Designing a minibinder against a CesD/SycD/LcrH family chaperone

The target is a type III secretion system chaperone of this family from Burkholderiales, or possibly one domain of it: MQQAPQPLAGNPPVTAGDPEVERFIQGALRQAGSELAQPRPPEFVDPQAETEMREQMYGVAVGLCDAENFMQAAPLAMSLAINSPYDPRYYFLTGRAFQRLGAFNIAQTFYEHSMRNGESALACYRLAECLAAQGQAQQSIAHFDRSFELGRESGDHVALQDSALAAIERVRQQSMNKGPSI

The starting binder has 63 residues: MEEYKELLEKFEEYLKKAPELYDELTSNSNNSKDLKILKRIFTIMIKHAKIKKKFKELKFREK

A model of the two together, with the target as the first chain:
């Protein structure tokens, strides 16, 4: 028996389907856009205090990921990424959370954004994993190869490089075994 | 306690760019499982921001 509950702690009804969740999101985004368009007095923001707050938020999000609470880590990391688009750590952490939740296409997008201003061997590696999970063997192999080359160029430790080469072979074998049907 | 309160205030600020990201992510993905997870995460983010805003409004009325 579903009552019309007051907004509680921010949780949606458990039995709500995708259409009800979508209406909630769209309504909230429309209302937030309307409220943000209203004029506000300027606020002073201490740049050092802002940086310290972002570092504390990042630490909380990392801690949630370490505790395998990806459902709570992702909204925090994503908020950081939206408001600090030039720090690749926030997009990368968000991608990690979505990857661990099994949302590989979403994770791919976040990993790609994390590399907009510079490639990362680890981000390429994680992107390749997401592509492989989506069945995109050729793209996956290309990104594992790029991860290997980036690690080699930077002189970083060989463990990631070895993992990339092993992953290329694994993806090739899986692609050959599945055949053309999938 | 005080760190959590400040984090909630930052969620409100971060949501002003959220519609553009939501449109990008939903346009780029056609996997229904991925989109379900994305929508739950956006719902969590939005609800944290709305709770903080409603609490501030109630405090202003009492004062």
């Amino acid at each position: 028996m579903q009552q019309a509950p007051q907004p509680l702690a921010g949780n949606p009804p458990v039995t709500a389907g995708d259409p009800e969740v979508e209406r909630f999101i769209q309504g909230a985004l429309r209302q937030a856009g309307s409220e943000l368009a209203q004029p506000r007095p300027p606020e002073f923001v201490d740049p050092q205090a802002e940086t310290e707050m972002r570092e504390q938020m990042y630490g909380v999000a990392v801690g949630l990921c370490d505790a395998e609470n990806f459902m709570q880590a992702a909204p925090l990391a994503m908020s950081l990424a939206i408001n600090s688009p030039y720090d690749p750590r926030y997009y990368f952490l968000t991608g990690r959370a979505f990857q661990r939740l099994g949302a590989f296409n979403i994770a791919q997008t976040f990993y790609e954004h994390s590399m907009r201003n510079g490639e990362s061997a680890l981000a390429c590696y994680r992107l390749a994993e997401c592509l492989a999970a989506q069945g995109q063997a050729q793209q996956s192999i290309a990104h594992f190869d790029r991860s290997f080359e980036l690690g080699r160029e930077s002189g970083d430790h060989v463990a990631l490089q070895d993992s990339a080469l092993a992953a290329i072979e694994r993806v090739r074998q899986q692609s050959m075994n599945k055949g053309p049907s999938i | 306690m005080e760190e959590y309160k400040e984090l909630l205030e930052k969620f409100e600020e971060y949501l002003k760019k959220a519609p553009e990201l939501y449109d990008e992510l939903t346009s780029n993905s056609n996997n229904s499982k991925d989109l379900k997870i994305l929508k739950r995460i956006f719902t969590i983010m939005i609800k944290h921001a709305k709770i903080k805003k409603k609490f501030k409004e109630l405090k202003f009325r009492e004062k």

The binder lays two helices across a largely hydrophobic site. Helix 1 runs over target Met57, Ser79, Ile82 and Phe110, and also touches target Leu29. Helix 2 covers target Pro75, Met78 and Phe98 on one side and target Phe24 and Ile25 on another. Polar contacts involve target Glu22, His113 and the backbone at Phe104 and Asn105.

All structures and effects on binding described here come from computation, not from experiment. Each variant mutates the binder and is compared with the parent sequence, meaning the best design up to that point.

1. Leu7Phe/Lys36Leu is predicted to bind worse. In the parent, Leu7 on helix 1 rests against target Met57, while binder Lys36 on helix 2 has no consistent partner. The variant cannot be placed reliably on the target. The bulkier ring may fit poorly, or a leucine may be unwelcome away from the interface, but the two effects cannot be separated.

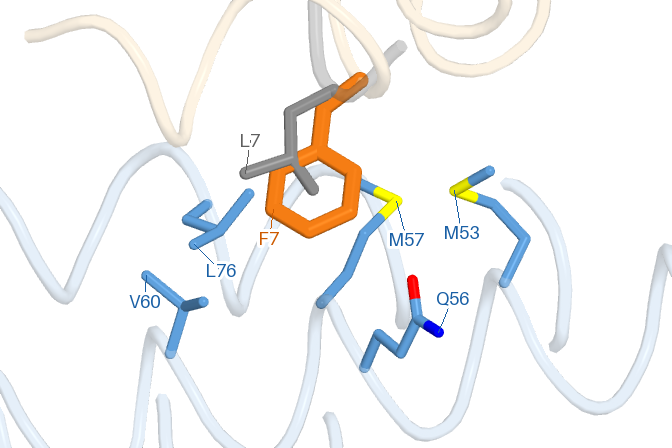
Leu7Phe near target Met53, Gln56 and Met57, with the old side chain in gray, the new one in orange and target residues in blue. Each close-up shows one of several predicted models, with close polar atoms joined by dashes; the discussion ignores those that don't recur across predictions.

2. With Ile41Arg/Ile46Val, the modelled interaction gets much weaker. Both positions are on helix 2, where Ile41 sits among target Met71, Ala74, Pro75 and Phe98, and binder Ile46 meets target Phe24, Ile25 and Ala28. No convincing complex emerges. Forcing a long, charged arginine into a nonpolar patch is the likelier cause, though the shorter valine could contribute.

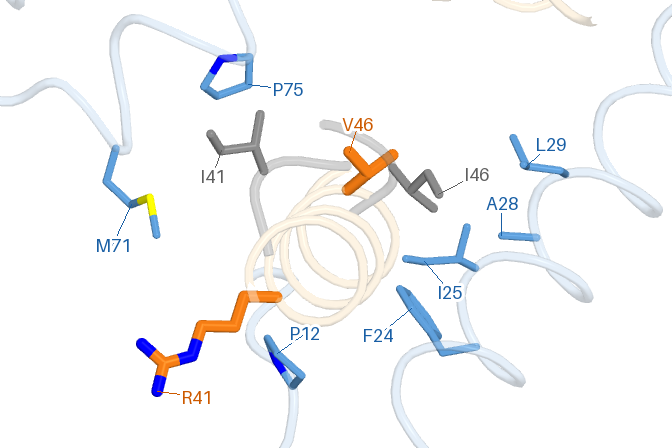
Ile41Arg/Ile46Val laid onto the parent's pose, near target Phe24, Ile25, Met71 and Pro75.

3. Leu7Met/Tyr14Trp weakens the modelled interaction. Along helix 1, the parent's Leu7 touches target Met57 and its Tyr14 lies against target Ser79 and Asn83. The variant's placement is uncertain, so crowding of that target helix by the larger tryptophan is only a guess.

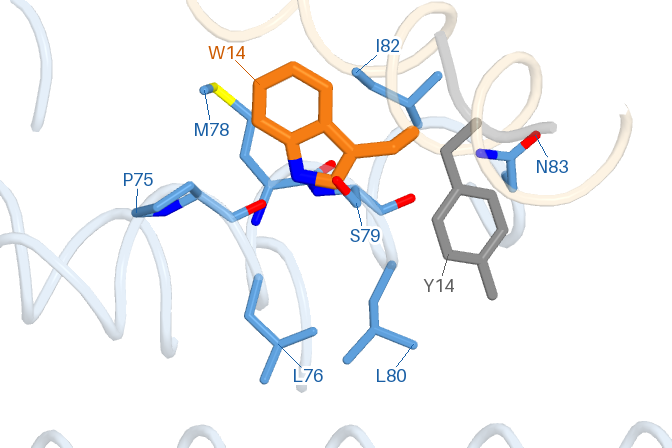
Tyr14Trp laid onto the parent's pose, beside target Ser79, Ile82 and Asn83.

4. Ser32Glu/Ile41Val is predicted to bind much better and becomes the parent sequence. Binder position 32 has no lasting target contact before or after. Valine at 41 keeps target Ala74, Pro75 and Phe98 but gives up Met71. Being one carbon smaller, it may let helix 2 seat more comfortably, while glutamate could stabilize the start of that helix. Either mutation might supply the gain.

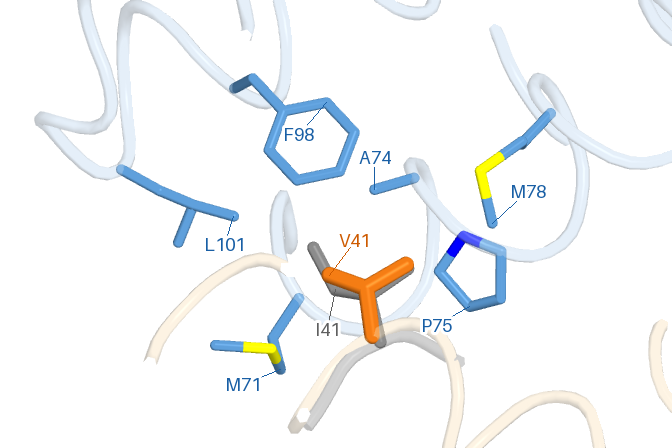
Ile41Val among target Met71, Ala74, Pro75 and Phe98.

5. For Ile46Tyr/Lys50Arg, predicted binding is much worse. Binder Ile46 loses its hydrophobic contact with target Phe24, Ile25 and Ala28, and neither new side chain engages the target. Since binder Lys50 only grazes target Phe24 in the parent, an oversized tyrosine is the more plausible problem.

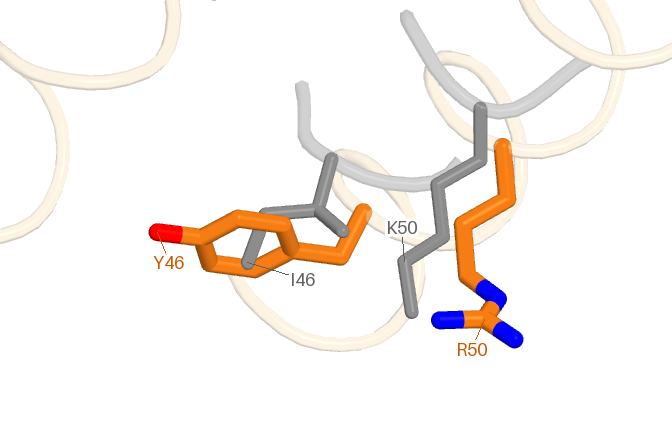
Ile46Tyr/Lys50Arg, with the parent laid onto the variant's pose.

6. Lys10Arg/Leu21Gly makes the modelled interaction much weaker. In the parent, Lys10 touches target Met53, and binder Leu21 fills the space between target Met78, Ile82 and Phe110. The variant finds no dependable binding position. Glycine removes that hydrophobic side chain and tends to loosen helices, which probably matters more than exchanging two basic residues.

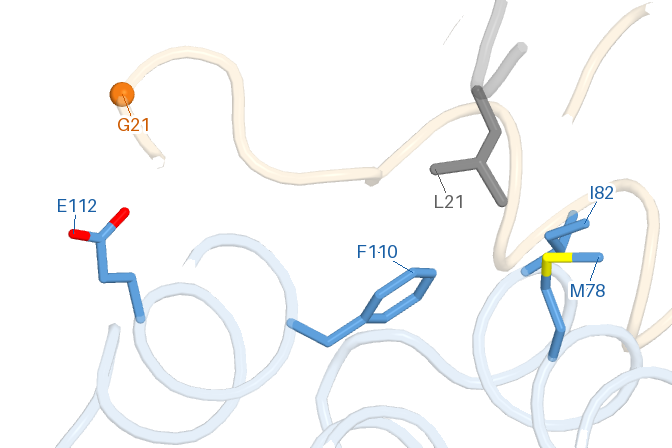
Leu21Gly laid onto the parent's pose, facing target Met78, Ile82 and Phe110.

7. Lys50Phe/Lys53Asn leaves predicted binding about the same, so the parent sequence stays. The binder shifts, its Lys53 salt bridge to target Glu35 disappears, and neither new residue finds a steady partner. This suggests that the salt bridge, late in helix 2, contributes little.

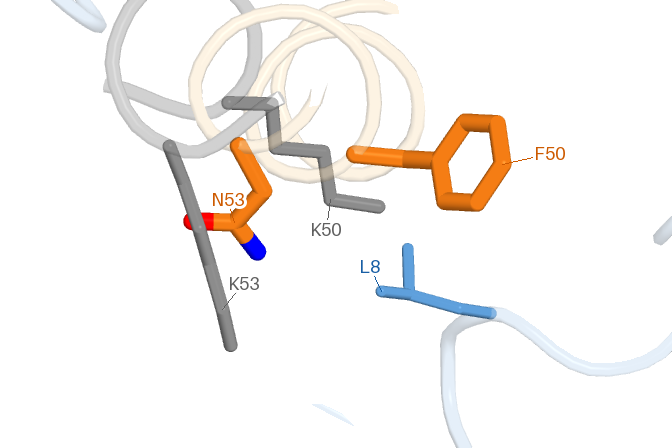
Lys50Phe/Lys53Asn near target Leu8, with the parent laid onto the variant's pose.

8. Ala18Thr/Leu38Glu is predicted to bind much worse. The parent's Ala18 just brushes target Leu29 and Ile82, whereas its Leu38 nestles against target Phe98 and Ile106. The variant has no trustworthy pose. Burying a carboxylate against those nonpolar side chains would be costly, making glutamate the main suspect.

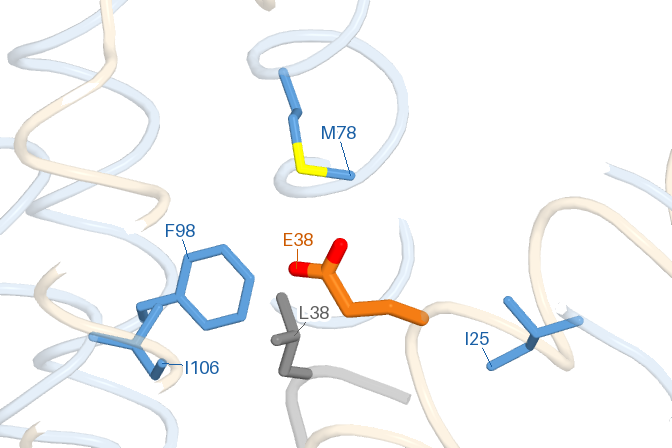
Leu38Glu laid onto the parent's pose, near target Phe98 and Ile106.

9. With Met1Ser/Tyr22Trp, the modelled interaction gets far weaker. Binder residue 1 stays clear of the target. Binder Tyr22 hydrogen-bonds to target Glu22 and leans on target Ile25 and Leu29, and tryptophan keeps none of this. As the pose moves, binder Lys39 also loses target Glu22 and Ile25, and binder Lys16 leaves target Leu36. The larger ring may dislodge this whole side of the interface.

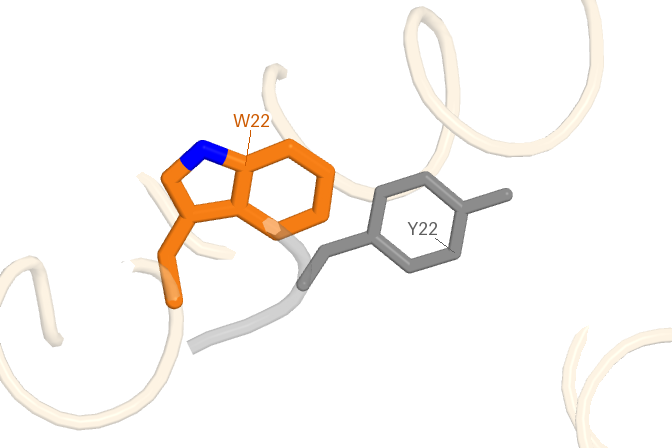
Tyr22Trp, with the parent laid onto the variant's pose.

10. Leu7Ile/Tyr14Phe is predicted to bind about as well as the parent and is not kept. In a shifted pose, binder residue 7 leaves target Gln56 and Met57, and binder Lys16 leaves target Leu36. The ring at 14 retains target Asn83 and trades Ser79 for Ile82. Neither the tyrosine hydroxyl nor the contacts at 7 appear essential here.

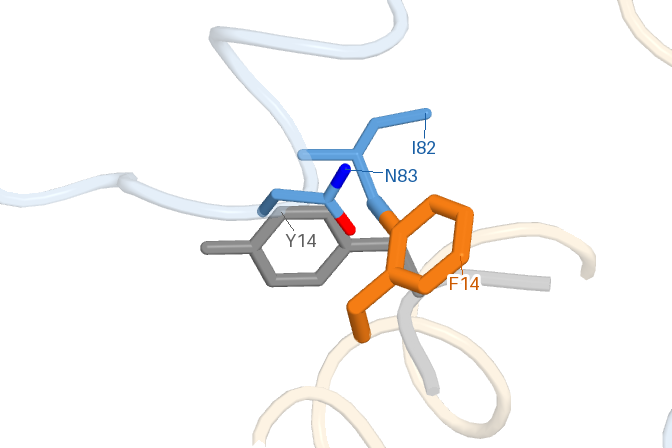
Tyr14Phe beside target Ile82 and Asn83, with the parent laid onto the variant's pose.

11. Ser29Leu/Asp34Ile sharply weakens the modelled interaction. In the parent, Ser29 in the connecting loop hydrogen-bonds to target Asn105, and binder Asp34 bonds to the target backbone at Phe104, Asn105 and Ile106. Aspartate suits the exposed NH groups at the start of a helix. Neither hydrophobic replacement can make such bonds, which may explain why the variant cannot be positioned with confidence.

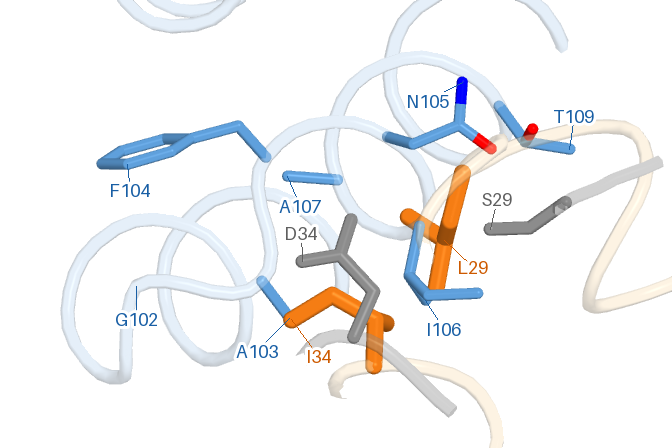
Ser29Leu/Asp34Ile laid onto the parent's pose, near target Ala103, Phe104, Asn105 and Ile106.

12. Tyr22Phe/Leu25Ile is predicted to bind worse. Without its hydroxyl, binder residue 22 loses the bond to target Glu22 and moves to target Met78 and Ile82. Binder residue 25 keeps target Phe110 but exchanges Ile106 and Thr109 for Met78. The shifted binder also loses its Lys39 salt bridge, and new hydrogen bonds from its Asn28 to target Asn105 and Thr109 apparently do not compensate.

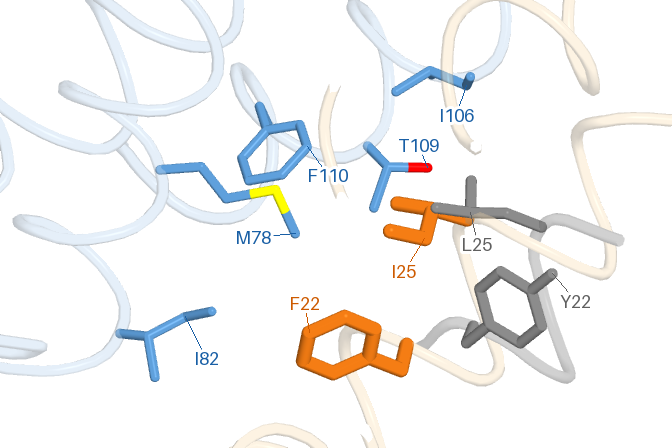
Tyr22Phe/Leu25Ile near target Met78, Ile82 and Phe110, with the parent laid onto the variant's pose.

13. With Glu13Ile/Thr43Ala, the modelled interaction gets stronger, and both mutations carry forward. Binder Ile13 reaches target Ser79, where glutamate has no regular contact, and binder Ala43 touches target Phe24 as threonine does. Elsewhere, binder Pro19 gains target Ala32 while binder Lys47 leaves target Phe24. The added packing and alanine's preference for helices are both plausible contributors.

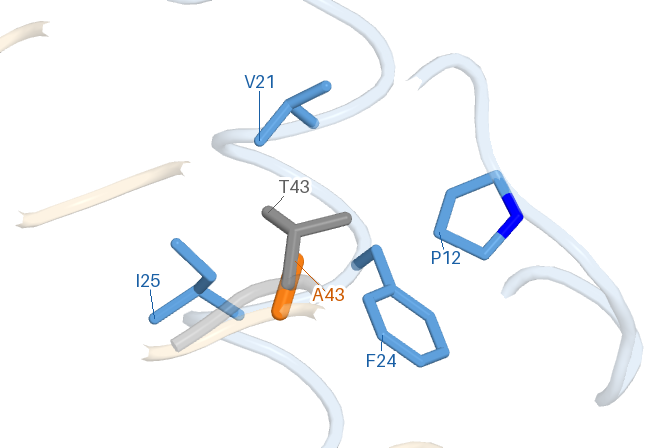
Thr43Ala near target Pro12, Val21, Phe24 and Ile25.

14. Predicted binding is much worse for Leu21Ile/Leu25Glu. These leucines, a turn apart on helix 1, together cover target Met78, Ile82, Ile106, Thr109 and Phe110. The variant yields no reliable arrangement. A charge on this mostly greasy surface is the likely liability, although isoleucine's different branching may hurt too.

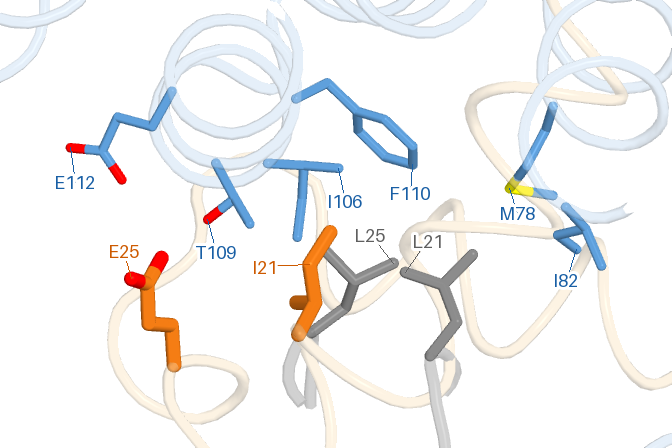
Leu21Ile/Leu25Glu laid onto the parent's pose, facing target Met78, Ile82, Ile106 and Phe110.

15. Ile37Lys/Lys59Leu makes the modelled interaction much weaker. Binder Ile37 lies against target Phe98, Leu101 and Ala103, while binder Lys59 has no stable partner. Where the variant would sit is unclear, but lysine at 37 presumably brings an unpaired charge to that hydrophobic patch.

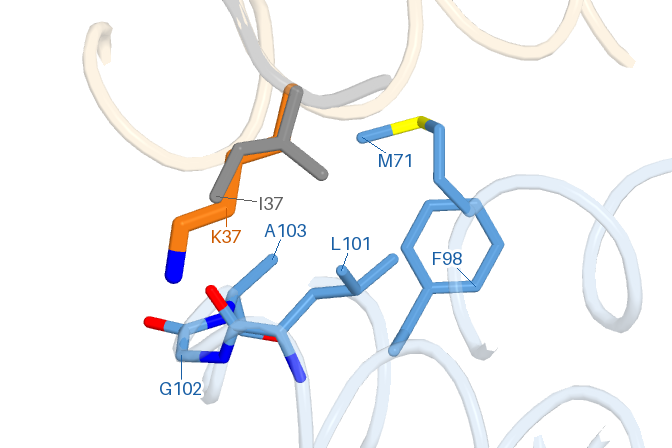
Ile37Lys laid onto the parent's pose, near target Phe98, Leu101 and Ala103.

16. Glu12Asp/Leu21Lys is predicted to bind worse. Binder position 12 remains out of contact. Lysine at 21 holds on to target Ile82, perhaps through its aliphatic stem, but loses target Met78 and Phe110. The binder moves, gaining hydrogen bonds through its Ser29 and Asp34 while its Leu25 leaves target Ile106. The lost hydrophobic packing seems to outweigh the gains.

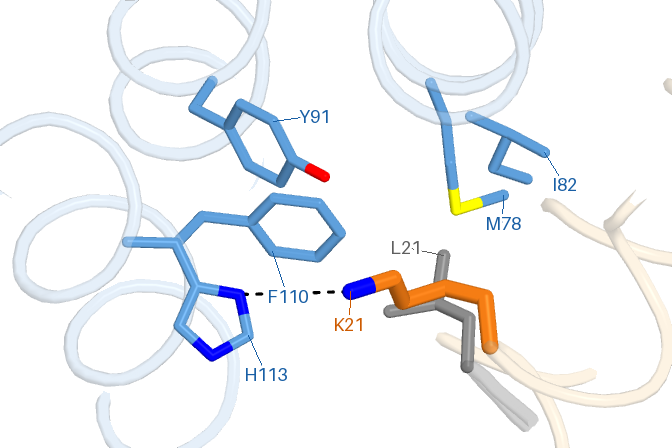
Leu21Lys near target Met78, Ile82, Phe110 and His113.

17. Leu15Ile/Pro19Gln strengthens the modelled interaction and becomes the parent sequence. Binder Leu15 only skims target Ala32, whereas isoleucine settles against target Leu29 and Ala32. Glutamine at 19 keeps target Leu29 but not Ala32. In the adjusted pose, binder Tyr14 and Ser29 gain hydrogen bonds to target Ser79 and Asn105 respectively, while binder Leu7 and Phe11 leave target Met57. Removing a mid-helix proline may regularize helix 1, though its effect is not isolated.

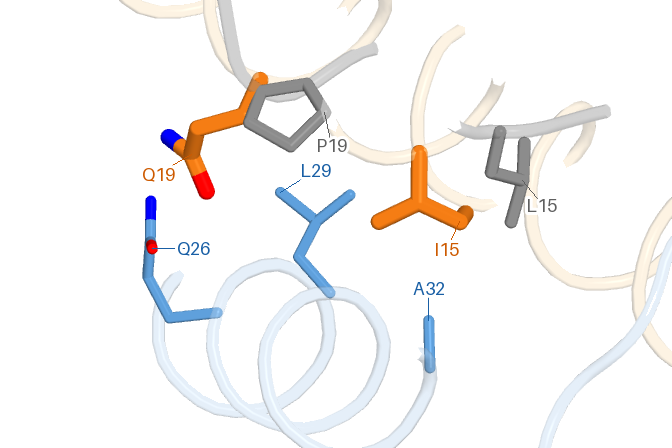
Leu15Ile/Pro19Gln beside target Gln26, Leu29 and Ala32.

18. Ile15Thr/Ala18Tyr is predicted to bind much worse. Threonine at 15 loses target Ala32 and hardly reaches target Leu29, while the new tyrosine presses on target Ile82. The binder shifts, and its Tyr14 and Ser29 lose their hydrogen bonds. Reduced hydrophobic surface at 15 or a ring wedged in at 18 could each be responsible.

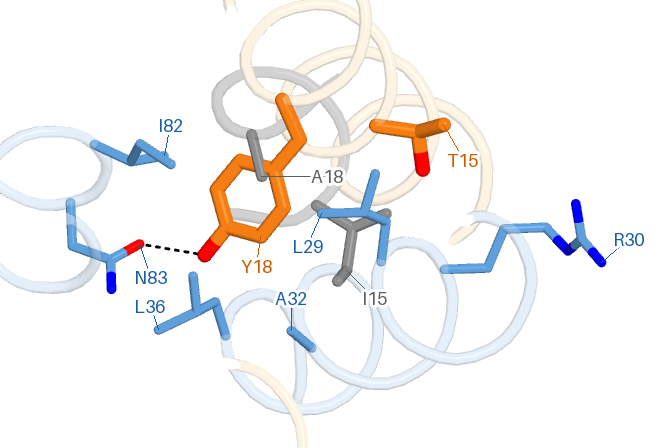
Ile15Thr/Ala18Tyr near target Leu29, Ala32, Ile82 and Asn83.

The best design is variant 17, which carries Glu13Ile/Leu15Ile/Pro19Gln/Ser32Glu/Ile41Val/Thr43Ala. It has a confidently modelled interface and is predicted to bind much better than the start: MEEYKELLEKFEIYIKKAQELYDELTSNSNNEKDLKILKRVFAIMIKHAKIKKKFKELKFREK

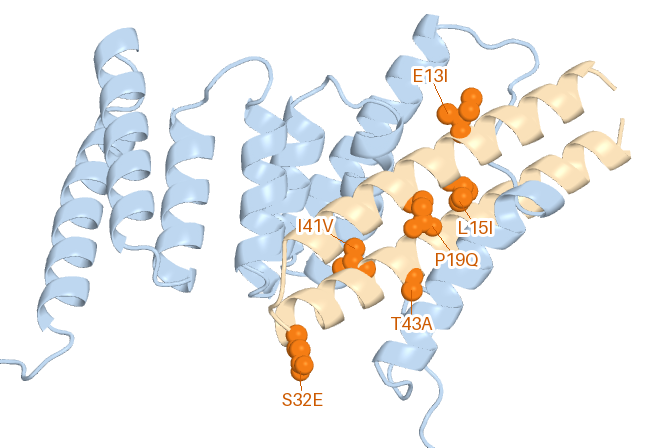
The final complex, with the target in pale blue, the binder in pale orange and side chains that differ from the start as orange spheres.

For this target, the predictions favor a hydrophobic face built from medium-sized side chains. Binder Leu21 and Leu25 cover the patch around target Met78, Ile82 and Phe110, while binder Ile37, Leu38 and Val41 surround target Phe98. Polar anchors flank this face: binder Asp34 and Ser29 at target Phe104 and Asn105, and binder Tyr22 and Lys39 at target Glu22.

They also favor isoleucine at binder positions 13 and 15, tyrosine or phenylalanine at 14, alanine at 18 and 43, and glutamine over proline at 19. Contacts from binder positions 7 and 53 look dispensable. The predictions argue against charges at binder positions 21, 25, 37, 38 and 41, glycine at 21, hydrophobic replacements for the polar anchors, and bulkier aromatics at 14, 18, 22 or 46. Because every variant changes two residues, each single-position preference remains an inference.